# A minibinder on the helical face of a cytosine deaminase

A tryptophan near the target's C-terminus offers its broad indole ring to a binder, with a phenylalanine one helical turn away. The target is a single-stranded DNA cytosine deaminase from jawed vertebrates (Gnathostomata), and its partner here is a 67-residue minibinder.

Target sequence: MINKFDSVLLAQKKFIYHYKNMRWAKGRHETYLCFVVKRRVGPNSLSFDFGHLRNRSGCHVELLFLRYLEAGALCPGLWGYGTPDSVGLCYSVTWFCSWSPCSDCSYRLAQFLSQTPNLRLRIYVSRLYFCDLEDSSAREGLRMLQRAGVQITVMNYEDYFYCWQTFVACRQRVFKAWDGLHQNSVQLARKLKDILQPGEAEDWRDAFELLGL

Starting binder: MKLIDLFSEAQQEAAISLKRYLEENEGKSLEEAQREFYKLLTDPEKRSAARVVIRFLFGELAEFLDQ

This is the structural model for those sequences.
């Protein structure tokens, strides 16, 4: 059970402001991360923990999540695998992020996941961070995450509706989609598909060059 | 900072050894060469380090090293 947060739920205005998938996301410097952690706690019993994070000064929200994970606040018993008895301690983590991860966070996540085979991560994003630049580092980071087994998806209406019901302190039952939600989601999903599509035949030497070898 | 510096000493050694093995075995597929490299390791610590490195570099192939 997570009790590091005074409130698990987002205010309606904060959710709408930060998760709008407008191409022009000027002034939205913060990244919000809504999460669901699922784990098996018995033969026919599952546990769900959920909450949200926002980045703090000097710490991106993805790395903040890893910090809480490493401290045992989110996935107790994650550590100690490598024996047959620990194989049954699998965690499924789903993120709903207002921005996709930056390159540095992507590499650090991939490195963490390579050491943590009992954790599966899926990432839903409302917008793509710096993926239109001539500098390809953000796009390369997303490819690294995919290679690490992370499913990366642009949020559609059903995903926004799920977040609305799960993470938002709403008194209205109806989620009122903003104008352009669907059209922007389709455009961003195409862009993400193009980014994640393999280009040329892969050369394993490039992977070692990335490591600095 | 080099990305390799995030890995343990054993994992760094595994990465270097794997790179050398792949360079010496360019006629084989990546999957075949990785599986052969992994089979040559008998030390559990070295096998564990190699699995982490392969998972980072090449993803899902690490799931099939024991096959």
């Amino acid at each position: 059970m997570i009790n590091k947060f005074d409130s698990v739920l987002l205010a309606q205005k904060k959710f709408i402001y930060h998760y709008k998938n407008m191409r022009w996301a000027k002034g939205r410097h913060e990244t919000y991360l809504c999460f669901v952690v699922k784990r098996r706690v018995g033969p026919n019993s599952l546990s769900f923990d959920f909450g949200h994070l926002r980045n703090r000064s000097g710490c991106h929200v993805e790395l903040l999540f890893l910090r809480y994970l490493e401290a045992g606040a989110l996935c107790p018993g994650l550590w100690g695998y490598g024996t047959p008895d620990s194989v049954g301690l699998c965690y499924s983590v789903t993120w709903f992020c207002s921005w996709s991860p930056c390159s540095d966070c992507s590499y650090r996540l991939a490195q963490f996941l390579s050491q943590t085979p009992n954790l599966r991560l899926r990432i839903y994003v409302s917008r793509l961070y710096f993926c239109d630049l001539e500098d390809s580092s953000a796009r390369e980071g997303l490819r690294m995450l995919q290679r690490a087994g992370v499913q990366i998806t642009v949020m559609n209406y059903e995903d926004y509706f799920y977040c609305w019901q799960t993470f938002v302190a709403c008194r209205q039952r109806v989620f009122k989609a903003w104008d352009g939600l669907h059209q922007n989601s389709v455009q961003l999903a195409r862009k993400l598909k193009d980014i994640l599509q393999p280009g040329e035949a892969e050369d394993w030497r490039d992977a070692f060059e990335l490591l600095g070898l | 900072m080099k990305l390799i510096d995030l890995f343990s000493e054993a994992q760094q050694e595994a990465a270097i050894s794997l790179k050398r093995y792949l360079e010496e075995n360019e006629g084989k597929s990546l999957e075949e060469a990785q599986r052969e490299f992994y089979k040559l390791l008998t030390d559990p610590e070295k096998r564990s380090a190699a699995r982490v490195v392969i998972r980072f570099l090449f993803g899902e192939l690490a799931e099939f090293l024991d096959q």

All structures and binding effects here are model predictions, so experiments might show something different.

The tryptophan is W204, and it forms a hydrophobic strip with A207, F208, L211 and L213. Another target helix supplies Y107, Q111 and S114. Residues numbered above 100 belong to the target, and the rest to the binder. Each round mutates the best design so far, called the parent sequence.

## The binder's N-terminal end

Round 1 makes K2→N + E9→P. K2 only grazes the target's L211 and G212, and E9, in binder helix 1, has no lasting contact. The variant is predicted to bind more tightly and becomes the parent sequence. N2 grazes the same residues and P9 stays clear, while I4 loses its backbone hydrogen bond to L211 and its contact with L213. The contacts do not explain the gain, though proline may help by stiffening the start of the helix.

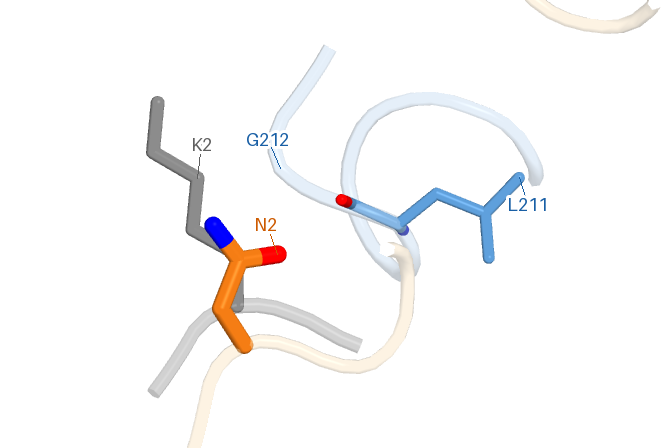
K2→N beside L211 and G212, with the old side chain gray, the new one orange and target residues blue. The close-ups each come from a single predicted structure, whose polar contacts are dashed; some don't hold up in repeat predictions, and the text doesn't count them.

## The aromatic strip and binder helix 3

Round 2 tries K19→L + L22→Y + L57→E. K19 lies against F208 and L213, L22 against W204 and F208, and L57 against A207, F208 and L211. With these mutations, the complex is expected to form far less readily. No reliable pose emerges. The likeliest cost is glutamate at 57, since burying a charge in a nonpolar patch strips it of water without providing a partner.

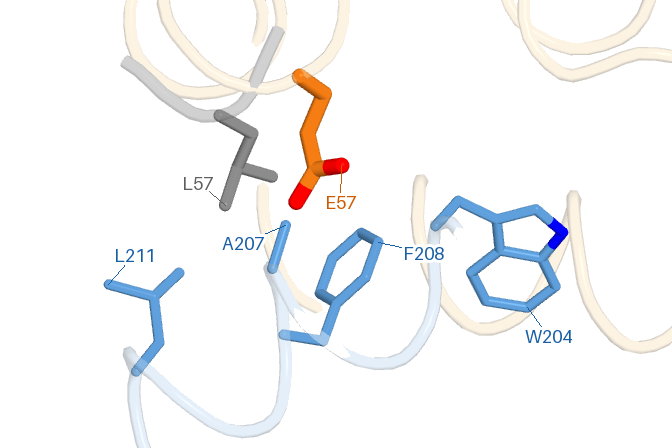
L57→E, overlaid on the earlier pose, with W204, A207, F208 and L211.

Round 3 changes helix 3 with V52→A + F56→L + F58→Q. V52 touches S114 and Q115; F56 sits among A110, Q111, M144 and L211; F58 covers W204, A207 and F208. The mutations are thought to leave the binder much less able to bind, and its placement becomes uncertain. Each removes hydrophobic surface, and the loss of aromatic rings probably leaves the center poorly filled.

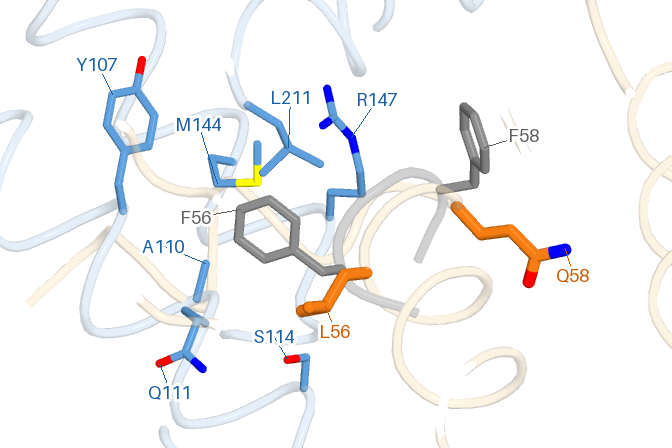
F56→L + F58→Q, overlaid on the earlier pose, near A110, Q111, M144 and L211.

Round 4 combines L22→A + R55→Q + E60→Y. L22 rests on W204 and F208, R55 leans on S114 and hydrogen-bonds to its backbone, and E60 brushes R147. Predicted binding is far weaker than for the parent sequence, with no dependable structure. Alanine may uncover the aromatic pair, and glutamine may lack arginine's reach.

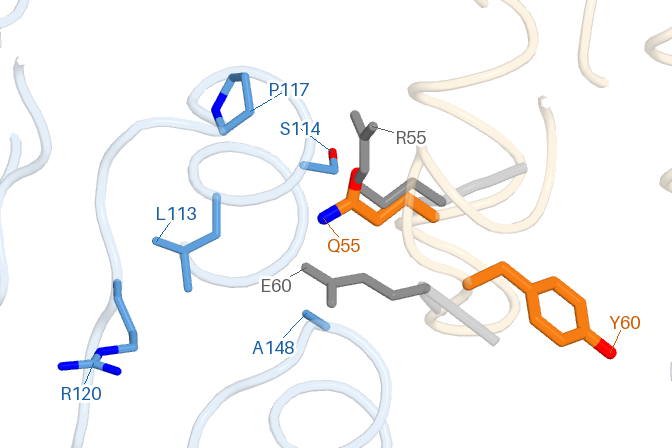
R55→Q + E60→Y near L113, S114 and P117.

## The N-terminal loop and its neighbors

Round 5 introduces L3→F + L6→I + R55→L. L3 nestles against Y107, L210 and L211. L6 touches R108 and Q111, with a backbone hydrogen bond to the latter, and R55 contacts S114. In the model, the complex forms much less readily and has no settled arrangement. Phenylalanine may crowd position 3, isoleucine's early branch may distort the loop, and leucine cannot donate arginine's side-chain hydrogen bonds.

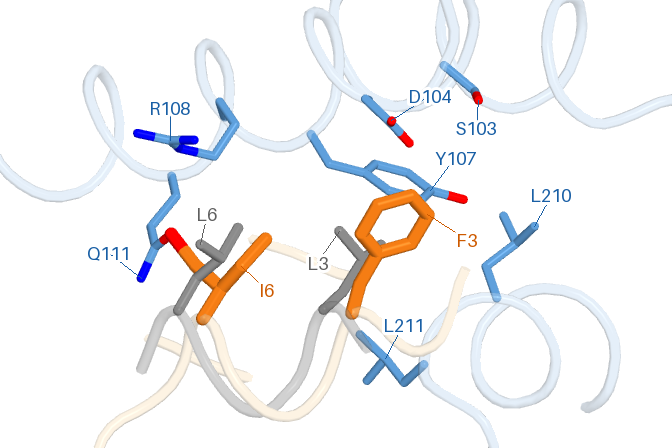
L3→F + L6→I among Y107, R108, Q111, L210 and L211.

Round 6 pairs M1→N + A15→W. M1 lies along R108, while A15 is just within reach of F208, L211 and L213. The pair is predicted to leave the binder far less able to bind. It cannot be placed with confidence, perhaps because a gap that suits a methyl group has no room for an indole ring.

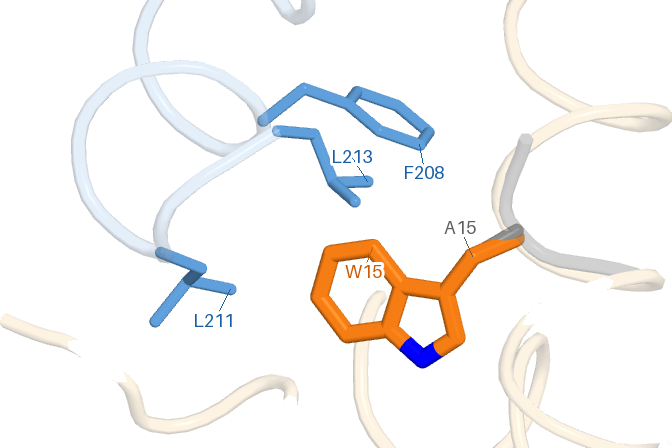
A15→W facing F208, L211 and L213.

Round 7 tests L3→V + Q11→H + F56→V. L3 meets Y107, L210 and L211, Q11 skims Q115, and F56 fills the space by A110, Q111, M144 and L211. The variant is computed to bind much less tightly, and its pose is unresolved. Valine remains hydrophobic but is probably too short, especially in place of a phenyl ring.

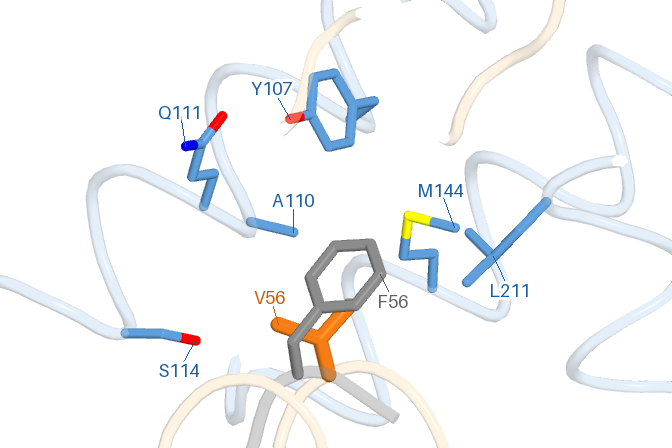
F56→V among A110, Q111, M144 and L211.

Round 8 makes M1→I + K19→T + L30→R. M1 contacts R108, K19 spans F208 and L213, and L30, in helix 2, touches W204. The complex is expected to form far less readily, and no trustworthy pose is found. Lysine's long hydrocarbon stem can cover nonpolar surface that threonine may not reach. Arginine at 30 also brings a charge to a hydrophobic contact.

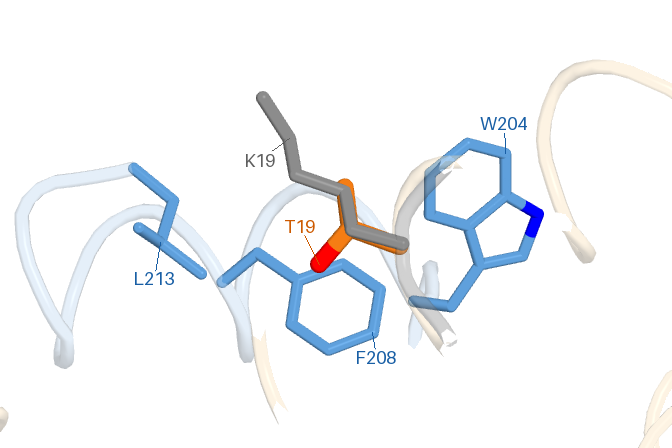
K19→T near W204, F208 and L213.

## Along the target's C-terminal helix

Round 9 tries N2→K + L22→M + E26→A. N2 lightly touches L211 and G212, L22 sits on W204 and F208, and E26 forms a salt bridge with R205. The mutations are predicted to leave the binder less able to bind, so the parent sequence stands. M22 keeps both aromatic contacts, K2 settles against G212, and I4 regains the contacts lost in round 1. However, A26 only brushes R205, and L6 loses its hydrogen bond to Q111. The missing salt bridge is a plausible cause, though restoring K2 may also undo the earlier gain.

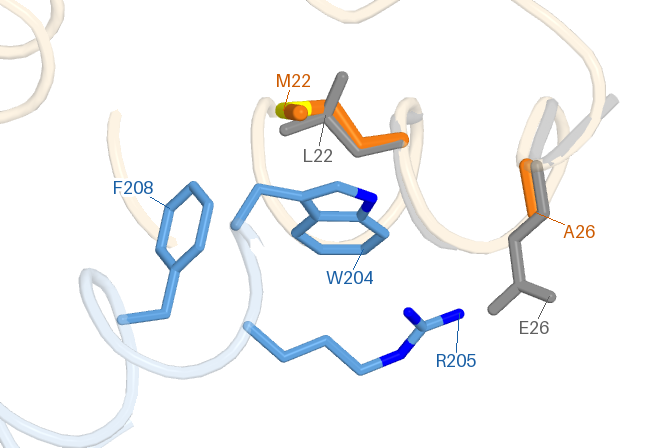
L22→M + E26→A beside W204, R205 and F208.

Round 10 combines F7→Q + R55→V + L57→D. F7 lies against Q111 and L211, R55 against S114, and L57 against A207, F208 and L211. The variant is modelled as binding far less tightly, with no credible pose. As in round 2, an acid faces the hydrophobic strip and may be costly to bury, but the other mutations also remove contact surface.

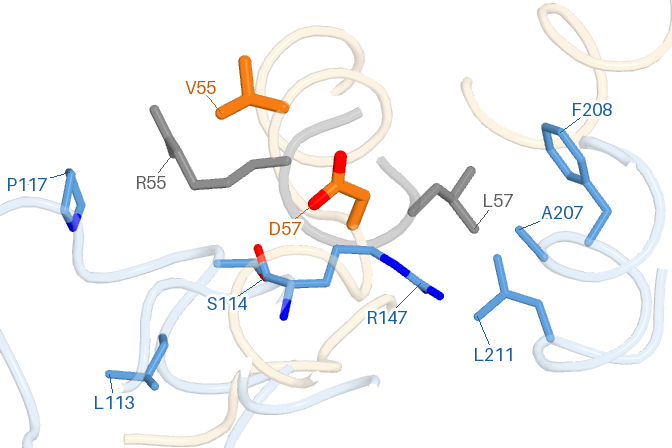
L57→D + R55→V, overlaid on the earlier pose, near S114, A207, F208 and L211.

Round 11 pairs A15→M + L22→V. A15 skirts F208, L211 and L213, and L22 bridges W204 and F208. Upon these changes, the complex is predicted to form much less readily, and its geometry is unclear. Methionine may crowd position 15, as tryptophan may have done. Valine is both shorter than leucine and less suited to a helix.

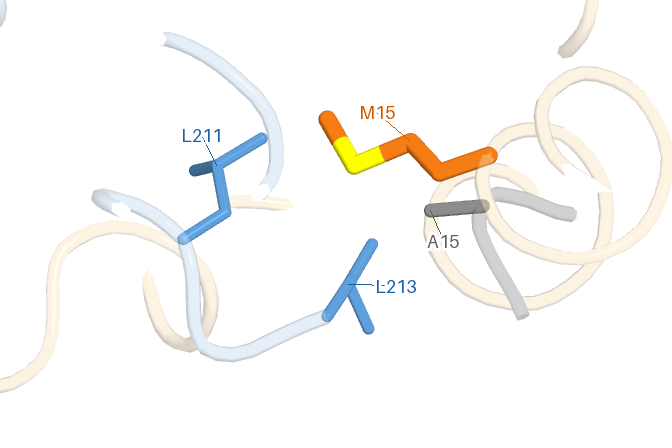
A15→M beside L211 and L213.

Round 12 introduces L3→I + E60→F. L3 contacts Y107, L210 and L211, and E60 has a glancing contact with R147. The pair is expected to leave the binder better able to bind, and both mutations enter the parent sequence. I3 keeps Y107 and L211, F60 finds no steady partner, and the hydrogen bond from R55 shifts from the backbone of S114 to that of L113. Isoleucine preserves leucine's volume, which may be why it fits, but the contacts give no clear reason for the gain.

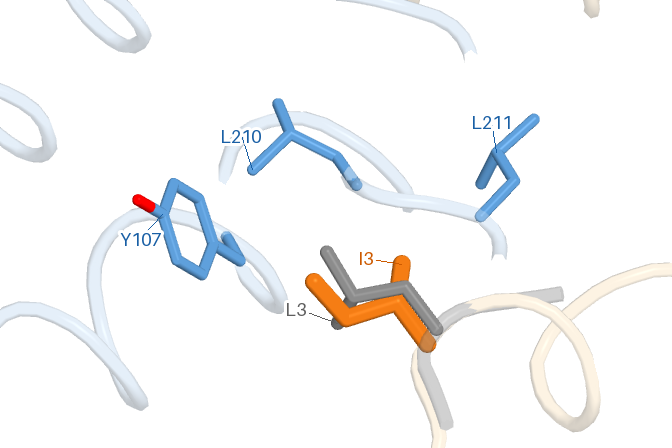
L3→I against Y107, L210 and L211.

Round 13 tests F7→N + I16→A + L22→F. F7 rests on Q111, I16 on L213, and L22 on W204 and F208. The variant is predicted to bind much less tightly, and the model cannot position it reliably. The smaller residues probably sacrifice packing, while a rigid ring may fit poorly at 22.

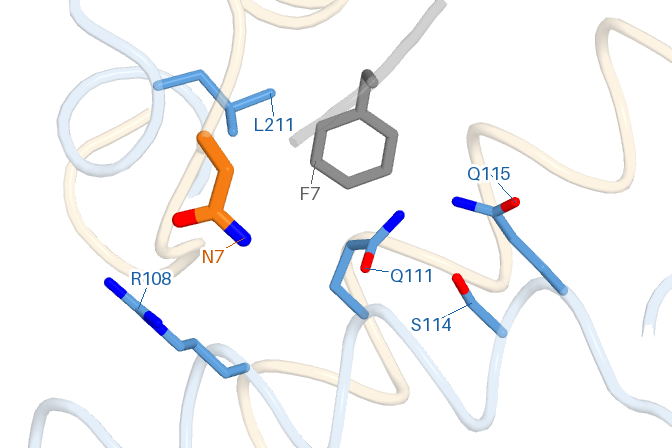
F7→N, overlaid on the earlier pose, near Q111, Q115 and L211.

## The rim and the flanks of helix 3

Round 14 makes Q11→D + K39→S + L61→K. Q11 grazes Q115, while K39 in helix 2 and L61 in the loop after helix 3 have no persistent target contact. The complex is computed to form more readily, and the variant becomes the parent sequence. D11 still only grazes Q115, and S39 and K61 stay clear. Elsewhere, G59 and F60 gain backbone hydrogen bonds to the backbone of R147. R55 trades its bond to L113 for contact with P117, and L6 leaves R108. The benefit seems indirect, perhaps from a reseated loop, and cannot be assigned to one mutation.

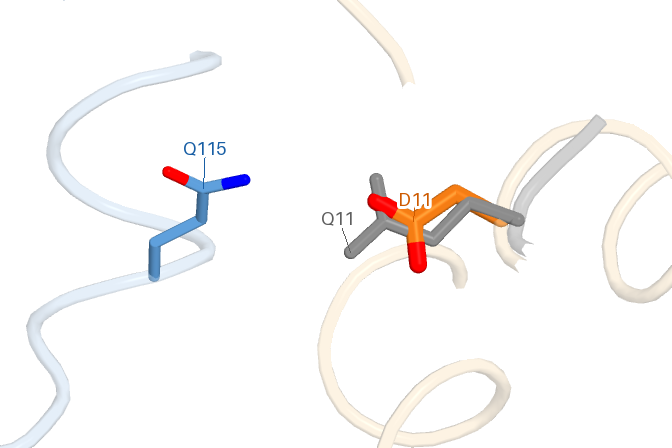
Q11→D beside Q115.

Round 15 tries I3→F + I16→R + G59→S. I3 now touches Y107, L210 and L211, I16 meets L213, and G59 bonds to the backbone of R147. The changes are predicted to leave the binder far less able to bind, with no convincing pose. Phenylalanine may again be too large at 3, arginine is a poor partner for L213, and serine may resist a bend that glycine allows.

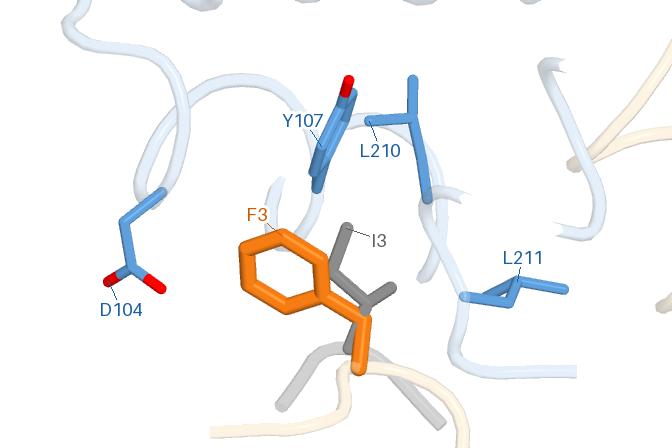
I3→F among D104, Y107, L210 and L211.

Round 16 combines L18→I + F56→I + G59→W. L18 lies on F208, F56 on A110, Q111 and M144, and G59 is hydrogen-bonded to R147. Predicted binding is much weaker, and the binder's position is in doubt. Isoleucine probably underfills the space at 56, while tryptophan may obstruct the close backbone approach at 59.

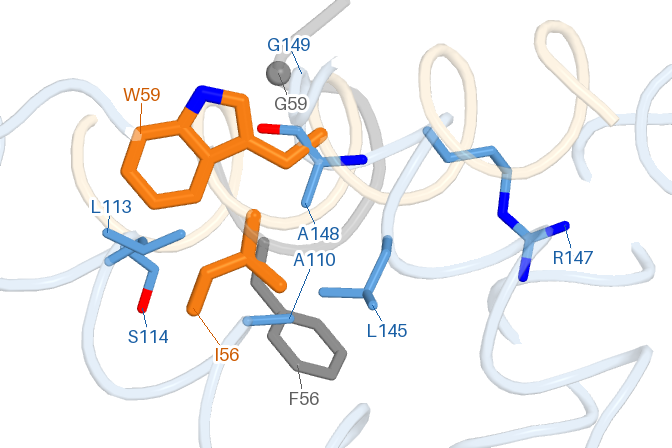
F56→I + G59→W, overlaid on the earlier pose, near A110, S114 and R147.

## The site as a whole

The best design comes from round 14 and carries K2→N + L3→I + E9→P + Q11→D + K39→S + E60→F + L61→K. It is predicted to bind far better than the starting binder, with a confidently modelled interface.

Final binder: MNIIDLFSPADQEAAISLKRYLEENEGKSLEEAQREFYSLLTDPEKRSAARVVIRFLFGFKAEFLDQ

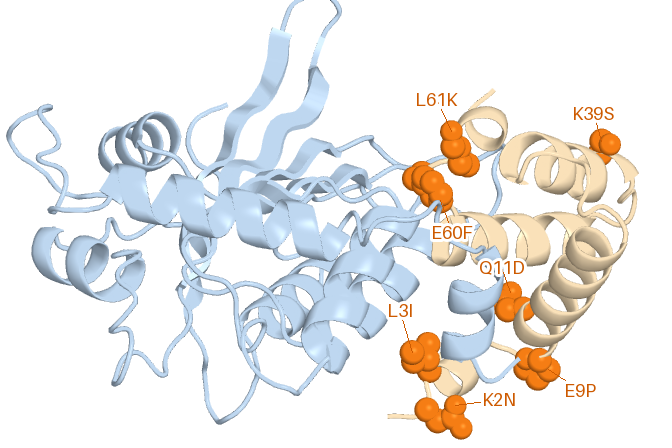
The final complex, with the target pale blue, the binder pale orange and side chains that differ from the start as orange spheres.

Every round changes several residues, so preferences at single positions are inferences. The predictions favor hydrophobic cover for the target's strip from W204 to L213, supplied by the binder's I16, L18, L22, L57, F58 and the stem of K19. Against the other helix, they favor aromatic rings at 7 and 56, leucine at 6, and isoleucine or leucine at 3. At the edges, they favor an acid at 26 for R205, arginine at 55 beside S114, and glycine at 59 next to the backbone of R147.

The predictions argue against acids at 57, smaller aliphatic residues at 56, bulk at 15 or 59, and rings at 3 or 22. The modelled gains come from leaving the hydrophobic center intact while making conservative or peripheral changes around it.